# Mutating a helical minibinder against an Oenococcus oeni protein

The target was a double-stranded beta-helix related protein from Oenococcus oeni, possibly a single domain of it: MISRKKDRKIIYRQDSAHTVQDILTPDFMRTHIKLLMMDLKPHSVTTKSYYVHEDKEELAVVMSGTTQVEMNAKEYSLQEGDVVRIPPYVKHRFLNRSNLIAHVLFVLTPKI

The starting binder had 65 residues: MSRLERIKRKVLREMMKMLKRQFRARYKGKLSEQQLQQGEQRLYRIAKMLLDYAFDRYRRKMAQQ

In silico complex, binder last:
Amino acid sequence: MISRKKDRKIIYRQDSAHTVQDILTPDFMRTHIKLLMMDLKPHSVTTKSYYVHEDKEELAVVMSGTTQVEMNAKEYSLQEGDVVRIPPYVKHRFLNRSNLIAHVLFVLTPKI
Amino acid sequence: MSRLERIKRKVLREMMKMLKRQFRARYKGKLSEQQLQQGEQRLYRIAKMLLDYAFDRYRRKMAQQ
């Protein structure tokens, strides 16, 4: 049986003055799919350092506004409706360089 | 269809690509093709339910502004 003990459960972040997270995963989920809705304030970043997910893949979906994702030392601009996949072990963070709030949905699934 | 519905459908497609790949990799050589397809159907139902819930909450949040 493959163990998920090396998982880093996705924790919504409240330590950033510029973001709000919301955990949307219902208790009956057996696959450990996590959904987070994040309000990324103008001129903010999700973290001053980078995220790395060892056992999870991530989708990020721009619900409204614009955001940027920094991964593999490169920055990509994302517009409303854009979806990006972040593979396991890829350092990344999200930024909002605009003057408008961005709403971003994150989907995280275990890597098997 | 609405903008949010188009986005939700795109997200569901991308979610299912990830989930199917992970599920089949996890159970390679352990389940029959019929069992794999049944598991993927269950994953689809779960993914759709979660996205319906998340998008409904988002729509309600935006309607309050």

Two binder helices lay across a site formed mostly by strands. On the target, Leu35, Met37, Leu59, Val61, Met63, Leu105 and Val107 offered a nonpolar surface, bordered by the acidic Asp22, Asp39, Glu57 and Glu80.

All structures and outcomes were computed, not measured. Each variant was compared with the parent sequence, meaning the best design up to that point.

## Y58A

Y58A was predicted to leave a poorer binder than the parent sequence. In helix 2, Tyr58 had rested against the target's Met37, Met63 and His103 and hydrogen-bonded to Ser64. The variant could not be placed reliably, but a methyl group presumably could not replace either function.

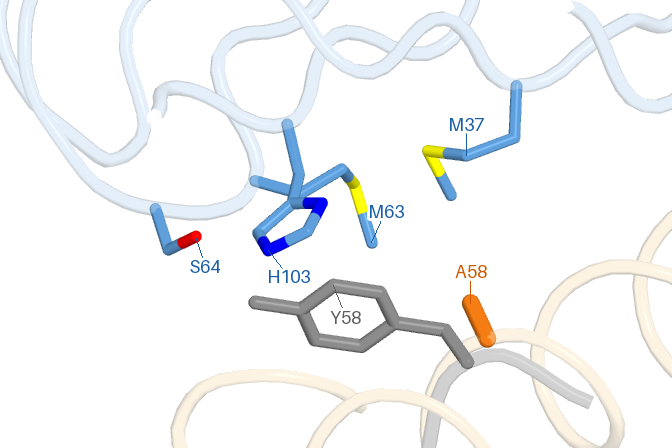
Y58A near target Met37, Met63, Ser64 and His103, with the old side chain gray, the new one orange and target residues blue. Only one of the repeated predictions is pictured each time, with dashes for its possible hydrogen bonds; only those that persist from model to model count as bonds in the text.

## R3N/F55Y

R3N/F55Y lost heavily on predicted affinity. Arg3, in helix 1, had bonded to the target's Glu80 and Met63 backbone, while Phe55, in helix 2, had lain against target Met63 and Leu105. No dependable binding position emerged. Either removing the charge or adding a hydroxyl to a nonpolar contact could have been responsible.

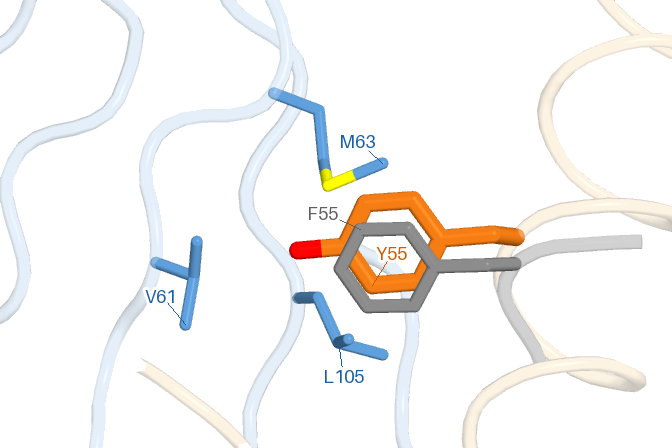
F55Y beside target Val61, Met63 and Leu105.

## Q22R

The affinity of Q22R was estimated to be far higher than that of the parent sequence. In helix 1, Gln22 had hydrogen-bonded to the target's Glu57, Thr109 and Pro110 backbone. Arginine kept the Thr109 and Pro110 bonds, reached the Asp55 backbone and formed salt bridges with Asp55 and Glu57. A long, positive hydrogen-bond donor apparently suited this acidic edge, and Q22R entered the parent sequence.

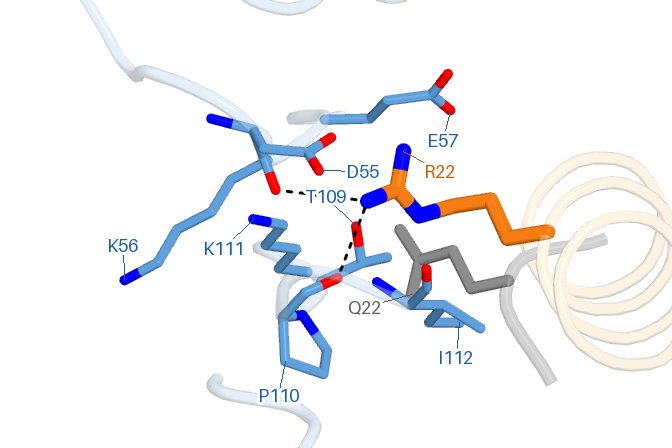
Q22R among target Asp55, Glu57, Thr109 and Pro110.

## R26K/R57L/Y58K

R26K/R57L/Y58K was predicted to bind much more loosely, and its placement was uncertain. Binder Arg26 had touched target Ile112, while Arg57, initially paired with target Asp22, no longer had a steady partner. Replacing Tyr58 with a charge beside the target's methionines was a plausible cause, though not an isolated one.

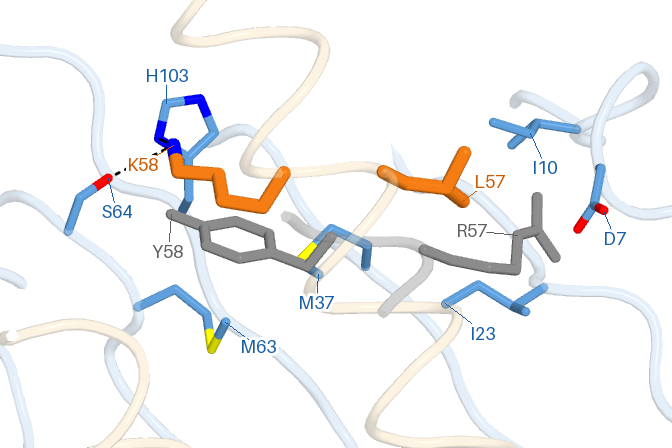
Y58K and R57L with target Ile23, Met37, Met63 and His103.

## R22L/I46V/Y53F

R22L/I46V/Y53F was expected to give a much poorer binder. Leu22 still touched the target's Thr109 and Ile112 but could make none of arginine's polar bonds, probably the main cost. In helix 2, Val46 lost a marginal contact with target Ile33, and Phe53 met target Ile23 instead of Leu24.

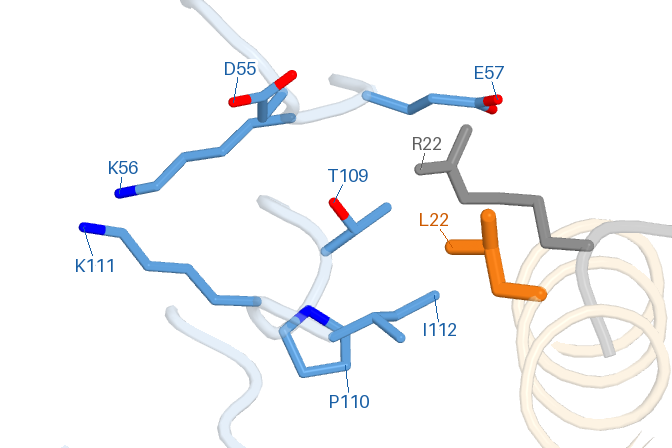
R22L near target Asp55, Glu57, Thr109 and Ile112.

## R22K/A54S/R57P

R22K/A54S/R57P fell far behind on predicted affinity, with no reliable model of the complex. Lysine kept the charge of Arg22 but not its branched hydrogen-bonding head, and serine added polarity where Ala54 had grazed target Leu35. Proline may also have disrupted helix 2, so this was no clean test of lysine.

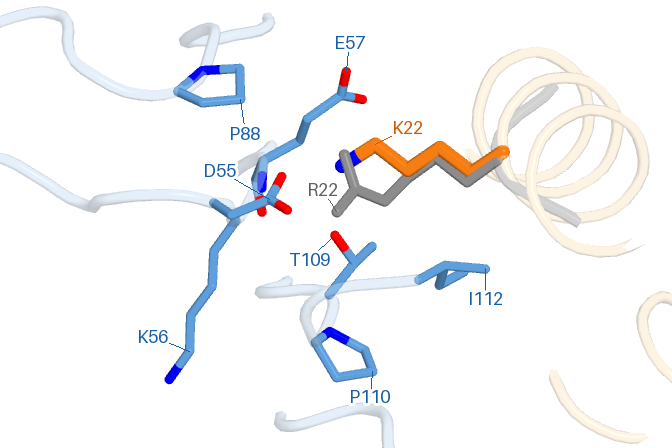
R22K, overlaid on the earlier design's pose, near target Asp55, Glu57 and Pro110.

## Y58M

The estimated affinity of Y58M was far below that of the parent sequence. Methionine retained the target's Met37 and Met63 but lost His103 and the Ser64 hydrogen bond. The binder shifted, bringing its Ile7 against target Met63. Together with Y58A, this suggested that nonpolar character alone could not replace tyrosine's ring and hydroxyl.

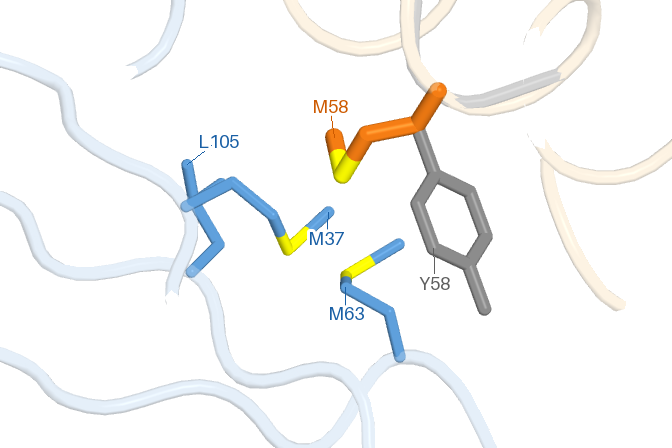
Y58M near target Met37, Met63 and Leu105, with the old binder overlaid on the new pose.

## L19F/R22Q

L19F/R22Q was modelled as binding much more loosely. In helix 1, Phe19 kept leucine's contact with target Ile33 and added Thr109. Gln22 made hydrogen bonds but no salt bridges, and undoing the earlier gain probably accounted for much of the decline.

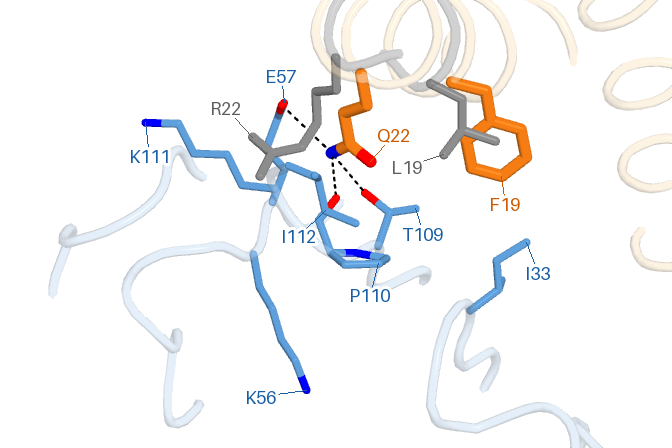
R22Q and L19F with target Ile33, Glu57, Thr109 and Pro110.

## L19A

L19A was predicted to weaken the binder. Leu19 had reached the target's Ile33, whereas alanine had no consistent partner. The position appeared to need a side chain long enough to span that gap.

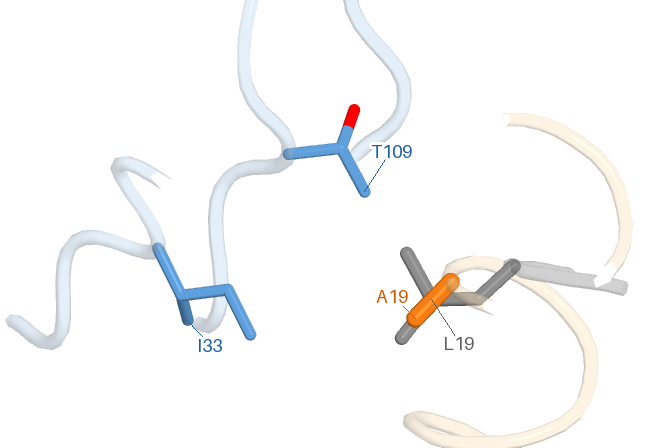
L19A opposite target Ile33 and Thr109.

## R26K/R57Y

R26K/R57Y won on predicted affinity. Lys26 touched target Ile112 just as arginine had. Tyr57 put an idle position to use, lying against the target's Ile10, Leu24 and Met37 and hydrogen-bonding to Asp22. Binder Tyr53 also gained a bond to the target's Lys9 backbone, although Arg22 lost its bond to the target's Pro110. The new ring, suited to a partly nonpolar and partly acidic patch, was the likelier contributor. Both mutations were carried forward.

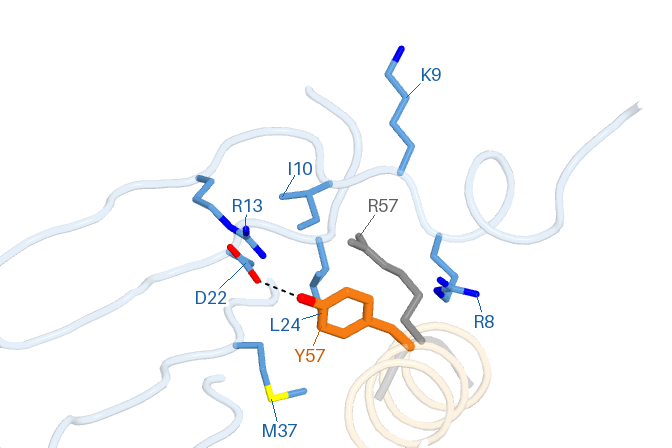
R57Y among target Ile10, Asp22, Leu24 and Met37.

## R22Y

The affinity of R22Y was estimated to be far lower than that of the new parent sequence. Tyrosine leaned on the target's Pro110, Lys111 and Ile112 but gave up arginine's hydrogen bond to the Asp55 backbone. Surface contact seemed a poor substitute for a positive donor here.

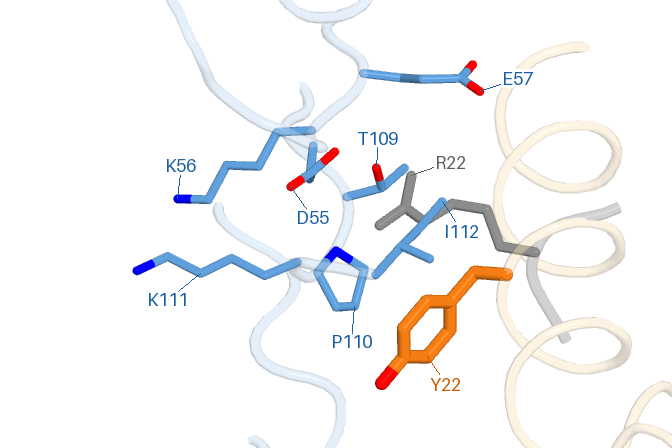
R22Y near target Asp55, Pro110, Lys111 and Ile112.

## V11L/L19E/F23H

V11L/L19E/F23H, all in helix 1, was predicted to bind more tightly. The longer Leu11 exchanged target Val61 for the nonpolar Leu59 and Val107. Glu19 kept target Ile33 and added a hydrogen bond to His32, while position 23 remained without a steady partner.

Binder Arg21 traded a salt bridge with target Glu57 for contact with Ile112, and Arg22 switched its backbone bond from target Asp55 to Pro110. No single mutation could be credited, and all three joined the parent sequence.

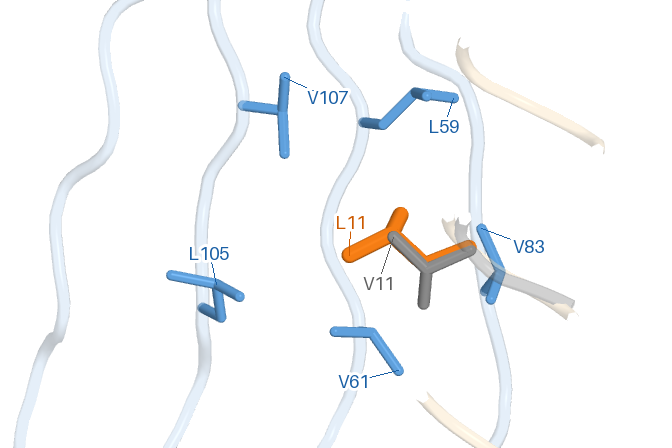
V11L with target Leu59, Val61 and Val107.

## R22Y/Y53I

R22Y/Y53I was expected to leave a poorer binder. Tyr22 touched the target's Pro110 and Ile112 but lacked arginine's hydrogen bonds to Thr109 and Pro110, and Ile53 lost tyrosine's contact with target Leu24. Binder Arg21 regained its salt bridge with target Glu57, apparently without making up the difference.

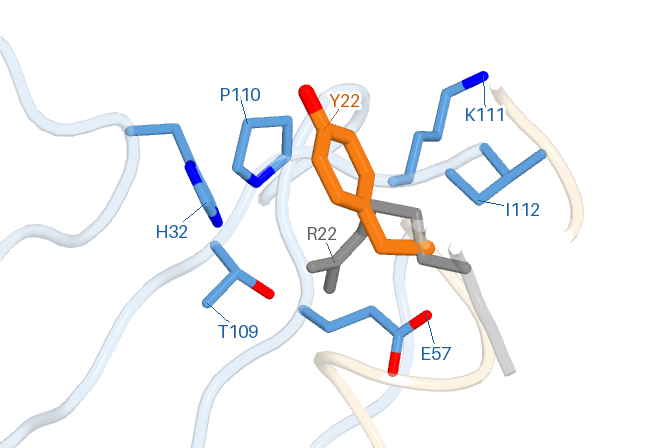
R22Y beside target Thr109, Pro110 and Ile112.

## A54S/K61E

A54S/K61E lost on predicted affinity. Ser54 preserved alanine's contact with target Leu105. Further along helix 2, Lys61 had formed salt bridges with the target's Asp22 and Asp39, despite the nearby positive Arg13. Glu61 paired with target Lys9 instead. Reversing the charge beside those aspartates was a likely cost, though binder Arg22 also lost hydrogen bonds.

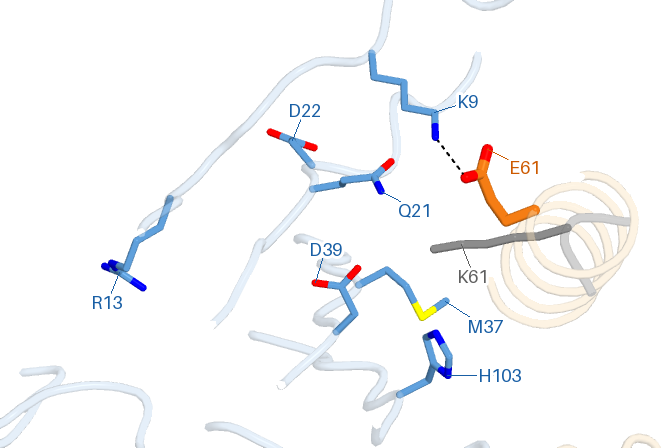
K61E among target Lys9, Arg13, Asp22 and Asp39.

## L51A/Y57V/K61L

The estimated affinity of L51A/Y57V/K61L was lower than that of the parent sequence. Tyr57 had by then covered the target's Ile11, Leu24 and Met37 and hydrogen-bonded to Arg13 and Asp22, whereas valine reached only Ile23. Leu61 gave up the salt bridges and merely brushed target Met37, and Ala51 lost faint contacts with target Leu35 and Leu105. Several of these losses may have contributed.

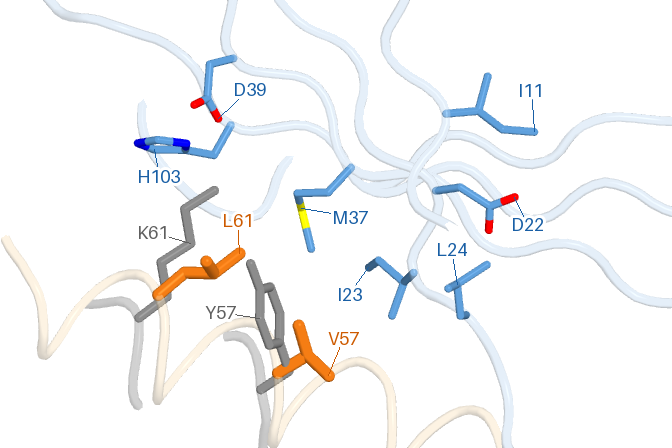
Y57V and K61L with target Asp22, Ile23, Leu24, Met37 and Asp39.

## E19H

E19H was predicted to bind more loosely. Histidine lost glutamate's hydrogen bond to target His32 and its contact with Ile33, only skimming Ile112. Binder Arg22 meanwhile exchanged its bond to target Thr109 for a salt bridge with Glu57. As with L19A, losing touch with the Ile33 loop appeared costly.

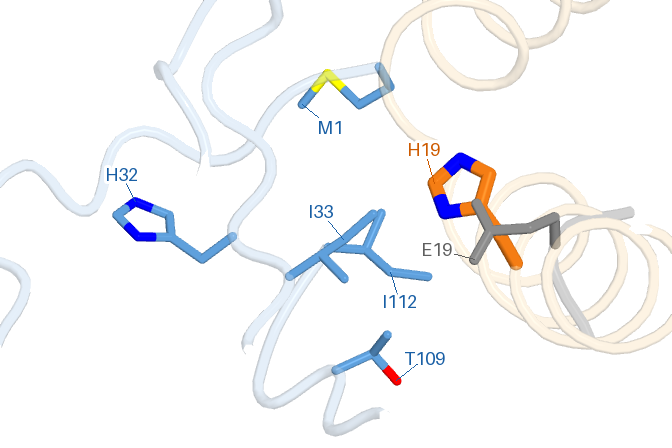
E19H near target His32, Ile33 and Ile112.

## Y53Q/F55N

Y53Q/F55N was expected to give a much poorer binder. Tyr53 had covered the target's Leu24, and Phe55 its Met63 and Leu105. The amides made only glancing contact with Leu24 and Met63, respectively. Smaller, polar side chains probably covered these nonpolar residues poorly, although the two effects were not separated.

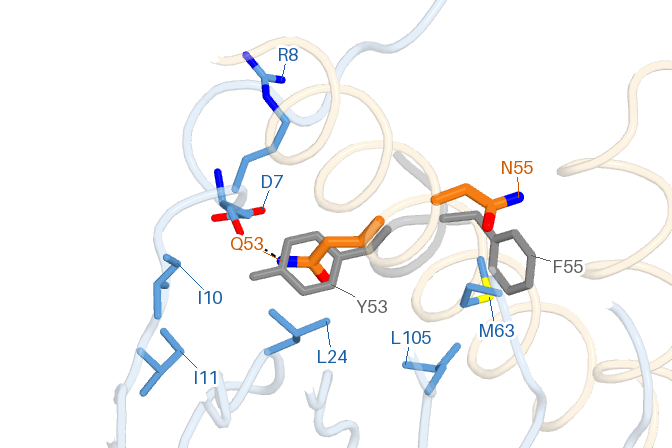
Y53Q and F55N with target Leu24, Met63 and Leu105.

## R3K

R3K roughly tied with the parent sequence on predicted affinity. Lysine kept the salt bridge with target Glu80 but lost the hydrogen bond to the Met63 backbone, suggesting that this bond was dispensable. The mutation was not carried forward.

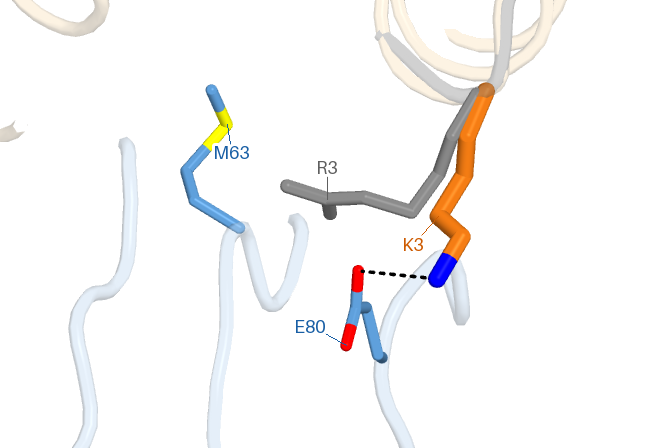
R3K beside target Met63 and Glu80.

## The final design and what the target favors

The best design carried V11L/L19E/Q22R/F23H/R26K/R57Y: MSRLERIKRKLLREMMKMEKRRHRAKYKGKLSEQQLQQGEQRLYRIAKMLLDYAFDYYRRKMAQQ

Its interface was modelled with confidence, and its predicted binding was far stronger than that of the starting binder.

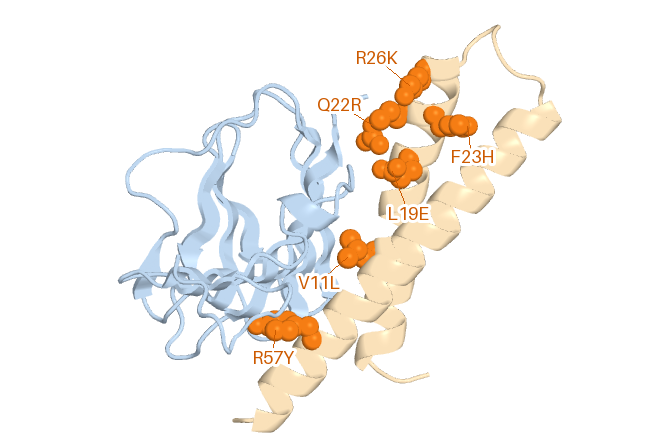
The final complex, with the target pale blue, the binder pale orange and side chains that differ from the start as orange spheres.

The predictions favored nonpolar coverage of the target's strands, with polar bonds around the margin. The clearest preferences were arginine at binder position 22, beside the target's Glu57, Thr109 and Pro110, and tyrosine at position 58, bridging target Met37, Met63, Ser64 and His103. Position 19 did best with a side chain that reached target Ile33, as leucine and glutamate did. Position 3, facing target Glu80, accepted either arginine or lysine.

Evidence from combined mutations was less direct. It favored leucine at binder position 11, aromatic rings at 53 and 55, tyrosine at 57, and a positive charge at 61 facing the target's Asp22 and Asp39. The models argued against replacing Arg22 with an uncharged residue, substituting Tyr58, shortening position 19 to alanine, or exchanging the binder's contacting rings for small or polar side chains.